Scientist: The target is an AMP-binding protein from Bacillota: MVDIFEEQVRKNPNNIAVIYEKERLTYRELNEKANILAQKLRGMGIKPDDFVAIAAQKSLEMVIGILGVIKAGGAYVPIDPKYPQERILYILSDCKPKSFINI

The starting binder is a nanobody: QVQLVESGGGLVQAGGSLRLSCAASGFTFNLAIFHWYRQAPGKEREWVAAILIVGGSTHYADSVKGRFTISRDNAKNTVYLQMNSLKPEDTAVYYCNVQILLSDFLVKDYWGQGTQVTVSS

Backbone model:
Amino acid sequence: MVDIFEEQVRKNPNNIAVIYEKERLTYRELNEKANILAQKLRGMGIKPDDFVAIAAQKSLEMVIGILGVIKAGGAYVPIDPKYPQERILYILSDCKPKSFINI
Amino acid sequence: QVQLVESGGGLVQAGGSLRLSCAASGFTFNLAIFHWYRQAPGKEREWVAAILIVGGSTHYADSVKGRFTISRDNAKNTVYLQMNSLKPEDTAVYYCNVQILLSDFLVKDYWGQGTQVTVSS
Repeated sequence: MVDIFEEQVRKNPNNIAVIYEKERLTYRELNEKANILAQKLRGMGIKPDDFVAIAAQKSLEMVIGILGVIKAGGAYVPIDPKYPQERILYILSDCKPKSFINI
Repeated sequence: QVQLVESGGGLVQAGGSLRLSCAASGFTFNLAIFHWYRQAPGKEREWVAAILIVGGSTHYADSVKGRFTISRDNAKNTVYLQMNSLKPEDTAVYYCNVQILLSDFLVKDYWGQGTQVTVSS
């Protein structure tokens, strides 16, 4: 999955990769944002069984977060903004994430 | 206003122990992950340990596992780092970091000012 994405970045860096409402990112822009995040996560020694929690209102931030975690070699857990706090606390207690994503 | 104040640093001989504290204020403690980072002179900041406040689960860098223990006191809004069997390589400024999930689902990072730990051989 990441390798297919990175192939598109090489071939079509200026093409639009994601659109959410009136916002858009090219393949280059998305890759740059995901790599910054991935480098931060790799600095924590993320392993395949380490969870990183992604809480984002916009699908752009969610996509950046997912790609960043995958590029770092970890596992992601999405936090839906519509969940009540009680459900969010349950998810955190179950997954025991090592970090949140700050995008 | 979120504030983090680290304390407990100092000079200690190799093999010794120190306990760092990070007193936190200005936010809801439960939706937070705390981290300790450290930075030695001329080196990049290095992650050390994390604690998820809900449930209290912990994570450690391999270099400190078995020697350091991160913990929390929810009544005092404080996170600790118990450092045992200290080595000269542990010499650094230690920073408390908190990641907070806010009500609008933004995650914010906050940093303390740091506390110096010096381990003499």

Numbering each chain sequentially, where do they meet?

Colleague: The binder's CDR loops cover target helix residues Ile88, Leu89 and Leu92 and the loop from Lys96 to Asn102, while its framework Trp47 rests on target Met44 and Lys98. All structures and changes in binding here are predictions, not measurements. Each mutant is compared with the reference, the best design so far.

Scientist: The binder's Ile33, in CDR1, lies against target Pro97, Ser99 and Phe100. True or false: isoleucine 33 to glycine weakens binding.

Colleague: True, predicted binding falls sharply, and no reliable complex emerges. Glycine probably leaves a hollow over that target loop.

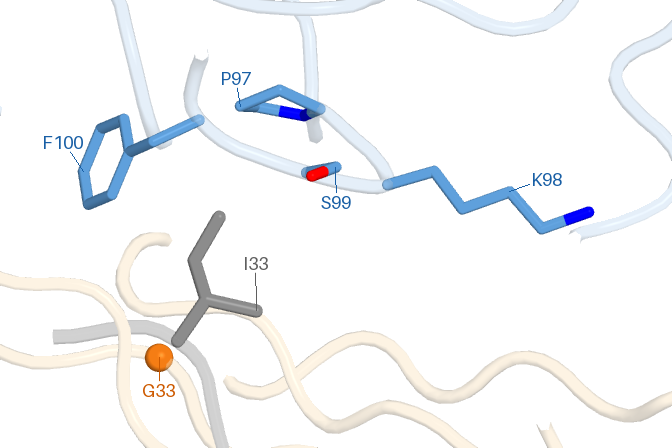
Isoleucine 33 to glycine beside Pro97, Ser99 and Phe100, with the old side chain gray, the new orange and target residues blue. Here and below, any dashes link polar atoms that lie close in one sampled model; the text counts only contacts that most of the models share.

Scientist: His59, in CDR2, hydrogen-bonds to the backbone of target Lys96 and touches Lys98. If I order histidine 59 to glutamate, should I expect better or worse?

Colleague: Much worse, with no dependable placement predicted. An acid looks suited to lysines, but the ring's fit may matter more than charge.

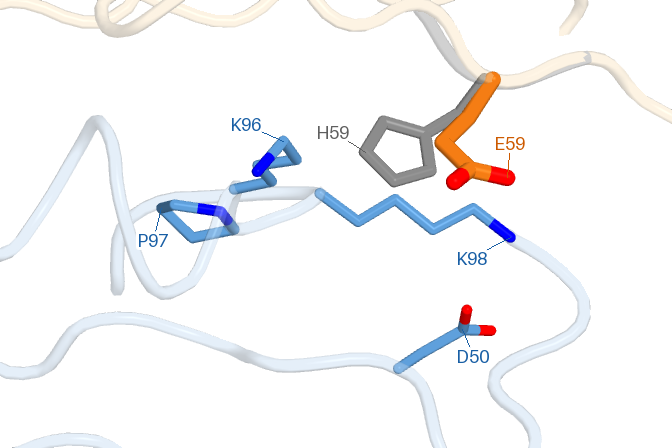
Histidine 59 to glutamate, with target Lys96, Pro97 and Lys98.

Scientist: Asp109, in CDR3, only grazes target Lys40. Would aspartate 109 to glutamate tighten or loosen the grip?

Colleague: Tighten it, by prediction, so this becomes the reference. Glu109 forms a salt bridge with Lys40, presumably because an extra methylene brings the charge within reach.

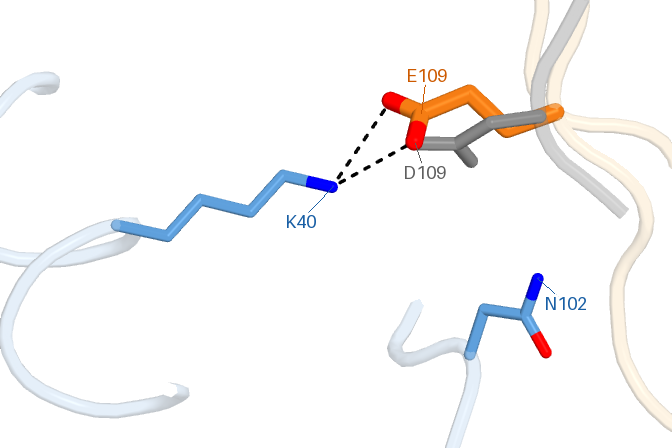
Aspartate 109 to glutamate, with target Lys40 and Asn102.

Scientist: Asn30, in CDR1, brushes target Gln85 and Leu89. After asparagine 30 to leucine, does binding go down?

Colleague: Yes, predicted binding drops steeply and the binder's position becomes uncertain. Such faint contacts don't explain why.

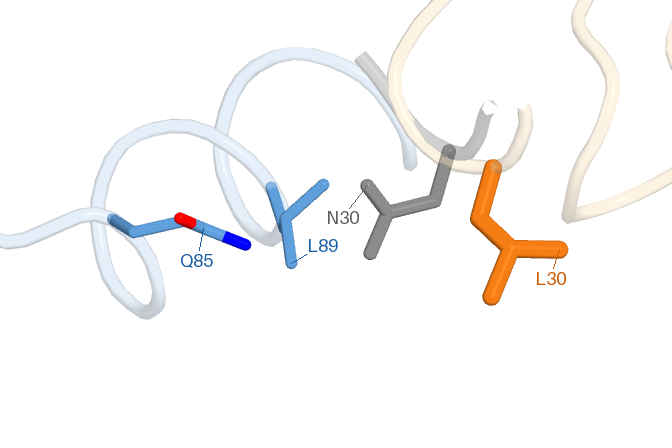
Asparagine 30 to leucine, with target Gln85 and Leu89.

Scientist: In CDR3, Leu101 presses on target Phe100, which the binder's Ile100 hardly reaches. Label isoleucine 100 to serine with leucine 101 to glycine: beneficial, detrimental or neutral?

Colleague: Strongly detrimental in the prediction, with no convincing complex. Shedding hydrophobic bulk probably uncovers Phe100, though either mutation could be responsible.

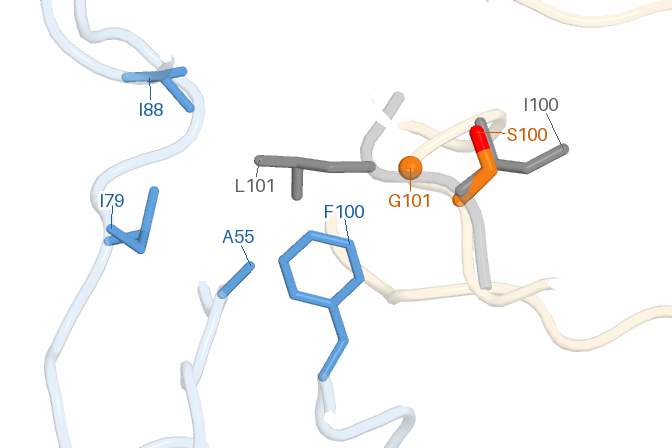
Isoleucine 100 to serine and leucine 101 to glycine, with target Ile88 and Phe100.

Scientist: Ser103, in CDR3, has no lasting contact, while Glu109 pairs with target Lys40. Which binds more tightly, the reference or serine 103 to proline with glutamate 109 to aspartate?

Colleague: The reference, by a wide predicted margin; the mutant finds no clear placement. It amounts to the starting design plus proline, so proline's backbone constraint is the likely trouble.

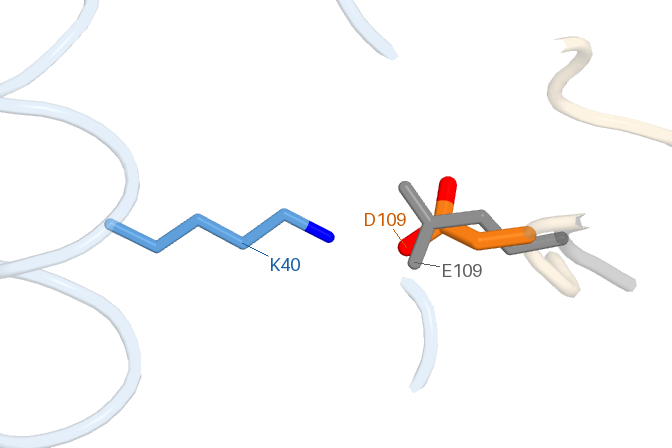
Glutamate 109 to aspartate, with target Lys40.

Scientist: Gln99, in CDR3, hydrogen-bonds to target Ser99 and the backbone of Phe100, and leans on Phe100 too. True or false: glutamine 99 to leucine, with serine 103 to phenylalanine at that free position, weakens binding.

Colleague: True, it is predicted to bind far less well, with no trustworthy pose. Leucine's side chain cannot make those hydrogen bonds, though the phenylalanine may share the blame.

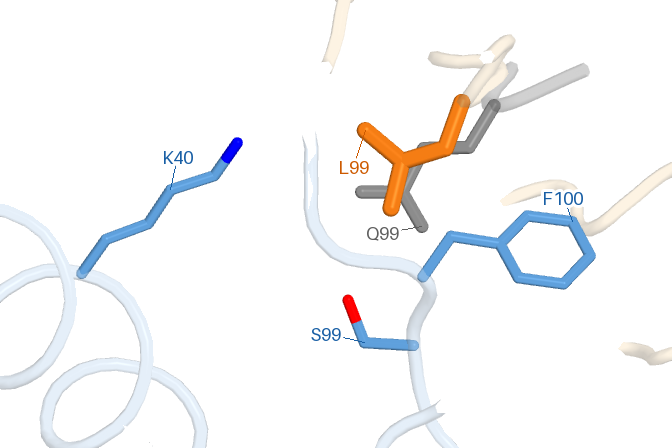
Glutamine 99 to leucine, with target Ser99 and Phe100.

Scientist: In CDR3, Asp104 has a backbone hydrogen bond with target Gln57, and Phe105 skims Pro81. Would aspartate 104 to glutamine with phenylalanine 105 to tyrosine be a better or worse order?

Colleague: Better; predicted binding improves, and both are carried forward. Gln104 bonds backbone to backbone with target Ala56 and touches Asp80, while Tyr105 lies on Ala56 and Gln57. The binder's Leu31 also shifts toward target Pro81 and Ile88. Removing a negative charge near Asp80 may help, but neither mutation is isolated.

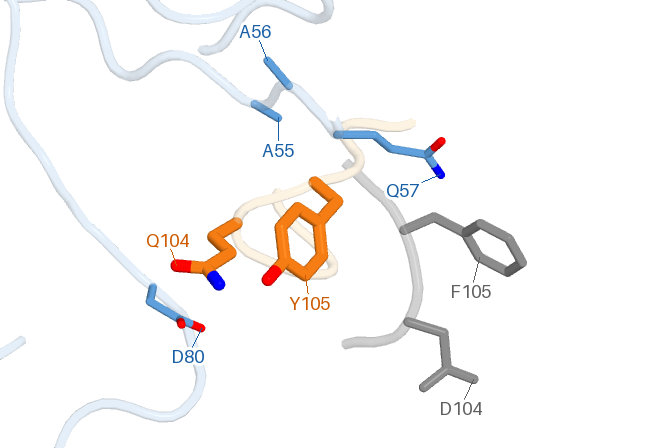
Aspartate 104 to glutamine and phenylalanine 105 to tyrosine, with target Ala56, Gln57 and Asp80.

Scientist: Leu101 now sits against target Ile79, Pro81 and Phe100. Would leucine 101 to isoleucine tighten or loosen the grip?

Colleague: Loosen it greatly, in the prediction, leaving the pose unresolved. Isoleucine branches closer to the backbone, which this version of CDR3 may not accommodate.

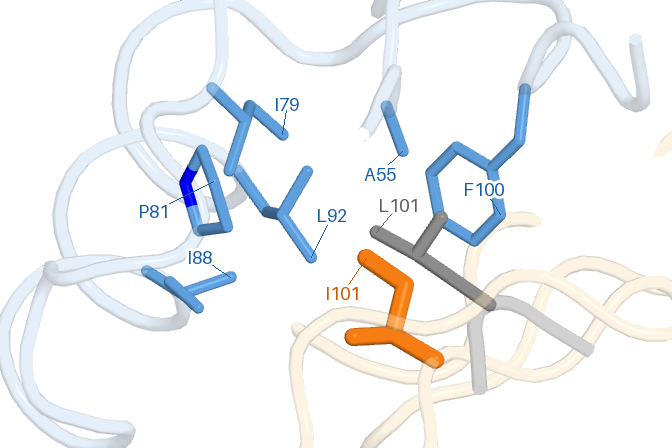
Leucine 101 to isoleucine, with target Ile79, Pro81 and Phe100.

Scientist: Gln99 still hydrogen-bonds to target Ser99 and Phe100. Does binding fall after glutamine 99 to tyrosine?

Colleague: Yes, a large fall is predicted, with no credible complex. A bulky ring probably cannot reproduce the amide's bonding geometry.

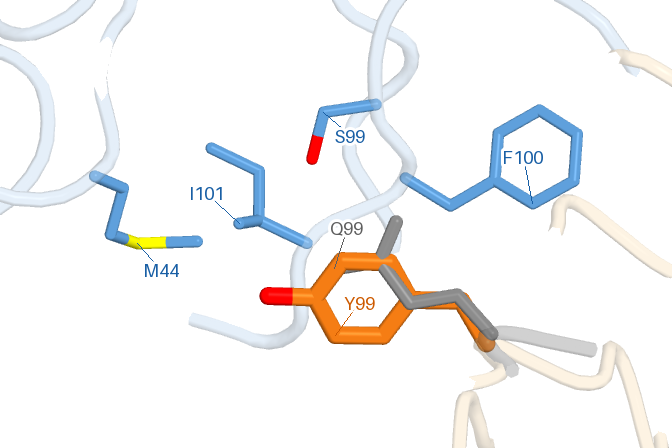
Glutamine 99 to tyrosine, with target Ser99 and Phe100.

Scientist: Leu31, in CDR1, contacts target Ile79, Pro81 and Ile88; Ser57, in CDR2, contacts Lys96. How would you label leucine 31 to valine with serine 57 to glutamate?

Colleague: Detrimental, as predicted binding drops. Val31 meets target Leu89 and Phe100 instead, and Glu57 touches Lys96 without a salt bridge. The binder's Leu101 also loses target Ile79 and Pro81. Poorer hydrophobic coverage is plausible, but the mutations can't be separated.

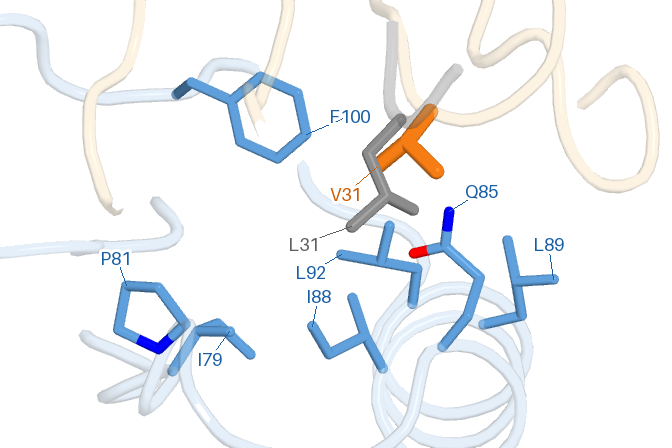
Leucine 31 to valine, with target Ile79, Pro81, Ile88, Leu89 and Phe100.

Scientist: Leu31 keeps those partners in the reference, and CDR1's His35 lightly touches target Lys98 and Ser99. Compare leucine 31 to methionine plus histidine 35 to asparagine with the reference.

Colleague: The reference is predicted to bind far more tightly; the mutant has no settled position. Methionine may fit leucine's space poorly, or asparagine may disturb the binder itself.

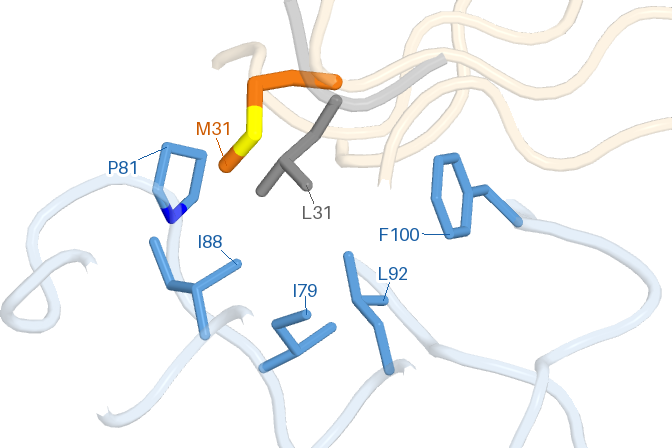
Leucine 31 to methionine, with target Ile79, Pro81 and Ile88.

Scientist: His59 bonds to target Lys96 and rests on it and Lys98; Ser103 grazes Ala55 and Pro81. True or false: histidine 59 to glycine with serine 103 to threonine weakens binding.

Colleague: True, and severely, with no reliable pose predicted. As with glutamate, losing the ring is a plausible cause, although threonine may contribute.

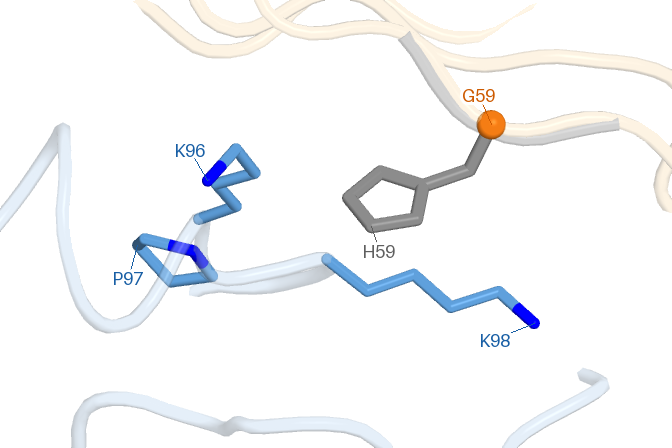
Histidine 59 to glycine, with target Lys96, Pro97 and Lys98.

Scientist: Leu52, in CDR2, nestles against target Leu92 and Pro97. If I order leucine 52 to tryptophan, is that better or worse?

Colleague: Far worse by prediction, and where it sits is unclear. The indole is probably too large for that space.

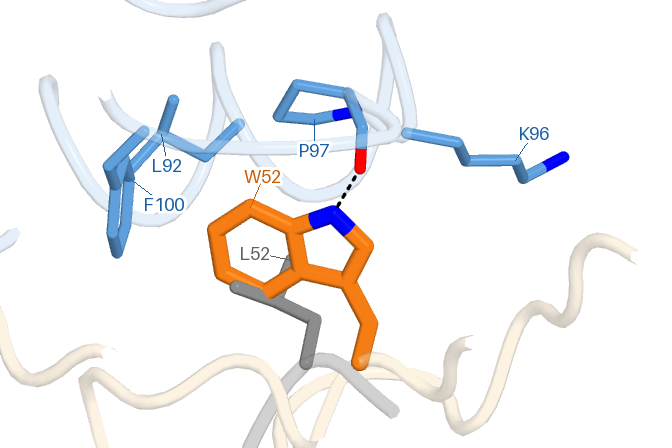
Leucine 52 to tryptophan, with target Leu92, Pro97 and Phe100.

Scientist: Ala32, in CDR1, just reaches target Phe100, beside Gln99's hydrogen bonds. Would alanine 32 to lysine with glutamine 99 to tryptophan tighten or loosen the grip?

Colleague: Loosen it drastically, with no convincing complex predicted. The amide is lost again, and a charge beside Phe100 could add to the cost.

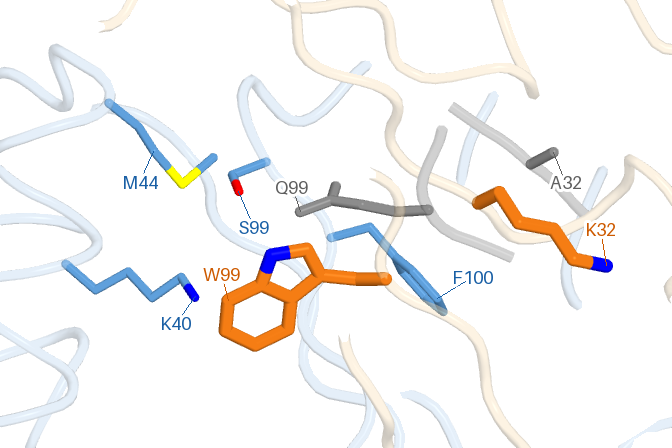
Alanine 32 to lysine and glutamine 99 to tryptophan, with target Ser99 and Phe100.

Scientist: Leu101 contacts target Ile79, Pro81 and Phe100, while CDR3's Leu106 brushes Ala55 and Asn102. Does binding go down after leucine 101 to isoleucine with leucine 106 to glycine?

Colleague: No, predicted binding goes up, making this the reference. Ile101 fits among target Ala55, Pro81, Ile88, Leu92 and Phe100, although the binder's His59 loses its hydrogen bond. Isoleucine alone fares badly, so Gly106, which hardly touches the target, probably gives the loop freedom to seat it. Glycine alone is untested.

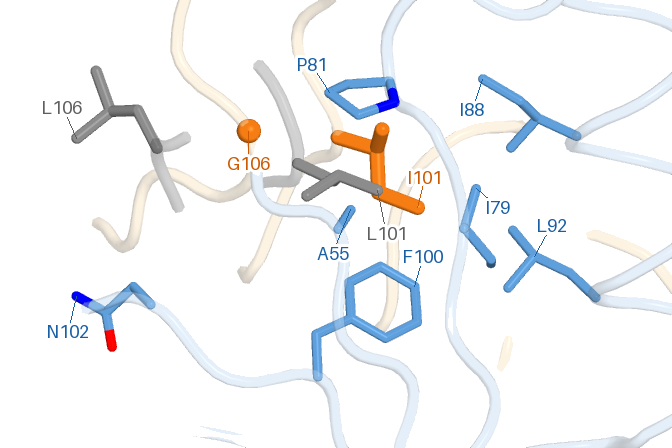
Leucine 101 to isoleucine and leucine 106 to glycine, with target Ala55, Pro81, Ile88, Leu92 and Phe100.

Scientist: Ser57 touches target Lys96, and Gln99 retains its bonds to Ser99 and Phe100. Which label suits serine 57 to tyrosine with glutamine 99 to tyrosine?

Colleague: Heavily detrimental in the prediction, with no dependable placement. Tyr99 alone does the same to the previous reference, so this says little about Tyr57.

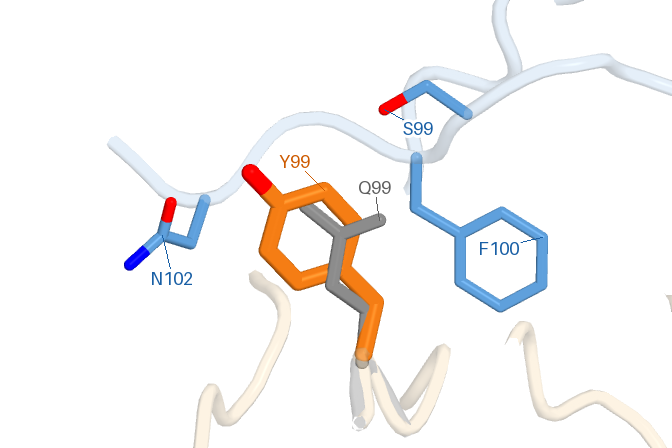
Glutamine 99 to tyrosine, with target Ser99, Phe100 and Asn102.

Scientist: Ala50, in CDR2, scarcely meets target Lys98. Which binds more tightly, alanine 50 to valine or the reference?

Colleague: The reference, by a large predicted margin. Val50 does press on Lys98, but the binder's Leu52 loses target Leu92 and Pro97, and His35 loses Ser99. Despite gains elsewhere, the added bulk seems to displace useful packing.

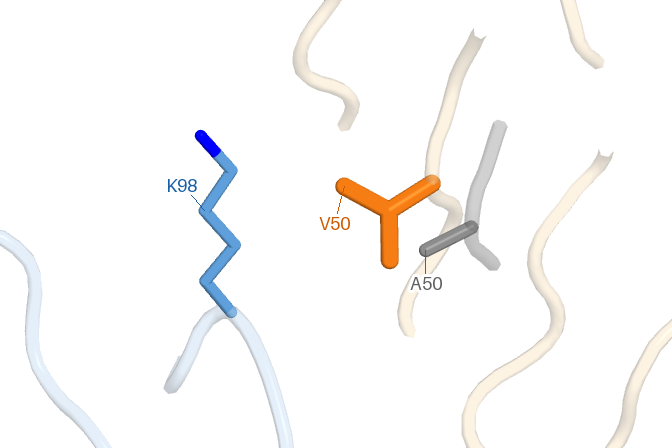
Alanine 50 to valine, with target Lys98.

Scientist: Thr28, in CDR1, skims target Gln85, and Gly106 skims Ala55 and Pro81. True or false: threonine 28 to arginine with glycine 106 to aspartate weakens binding.

Colleague: True, it is predicted to bind much less well. Arg28 gains a hydrogen bond to target Gln85, but Ile101 loses Pro81, and the binder's Ser103 and Gln104 lose their backbone bonds to target Gln57. Replacing glycine may distort CDR3, though the effects aren't separated.

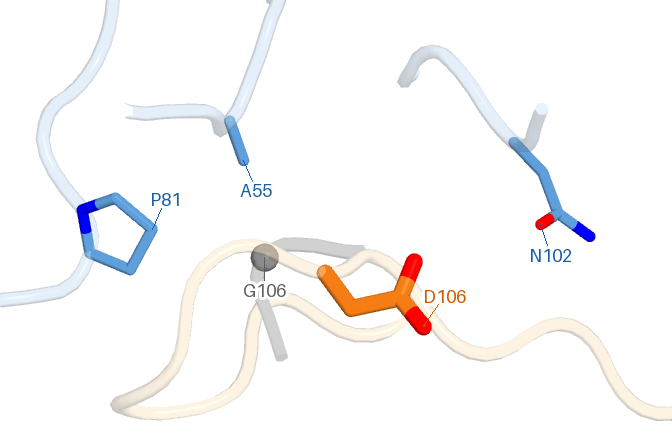
Glycine 106 to aspartate, with target Ala55, Pro81 and Asn102.

Scientist: Which design comes out best overall?

Colleague: The one combining Ile101, Gln104, Tyr105, Gly106 and Glu109, all in CDR3. Its modelled interface is confident, and its predicted binding far exceeds the starting design's.

Its sequence is: QVQLVESGGGLVQAGGSLRLSCAASGFTFNLAIFHWYRQAPGKEREWVAAILIVGGSTHYADSVKGRFTISRDNAKNTVYLQMNSLKPEDTAVYYCNVQIILSQYGVKEYWGQGTQVTVSS

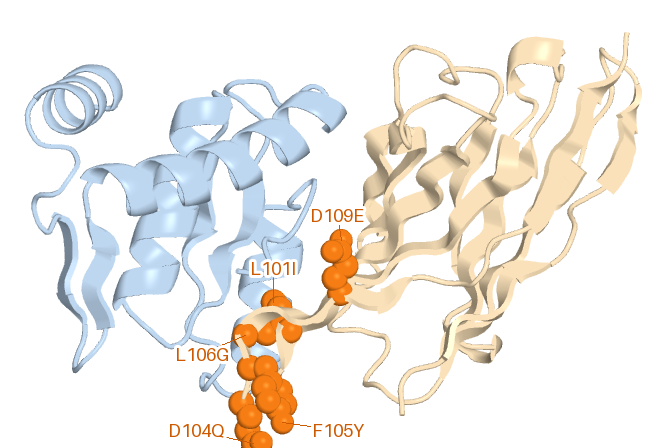
The final complex, with the target pale blue, the binder pale orange and side chains that differ from the start as orange spheres.

Scientist: So what does this target want from a binder?

Colleague: The predictions favor aliphatic side chains at binder positions 31, 33, 52 and 101, covering the target's hydrophobic surface around Ile88, Leu89, Leu92 and Phe100, with Val54 and Val107 alongside. Ile101 is favored only together with Gly106. They favor the binder's Gln99 for hydrogen bonds to target Ser99 and Phe100, His59 against target Lys98, and a CDR3 whose backbone reaches target Gln57. Glutamate is preferred at 109, though it ends up against target Asn102, so its Lys40 salt bridge is not a constant feature.

They argue against stripping hydrophobic side chains, adding bulk at binder positions 50 or 52, putting leucine at 30 or proline at 103, and replacing Gln99 or His59. A newly gained contact is no guide unless the surrounding packing survives.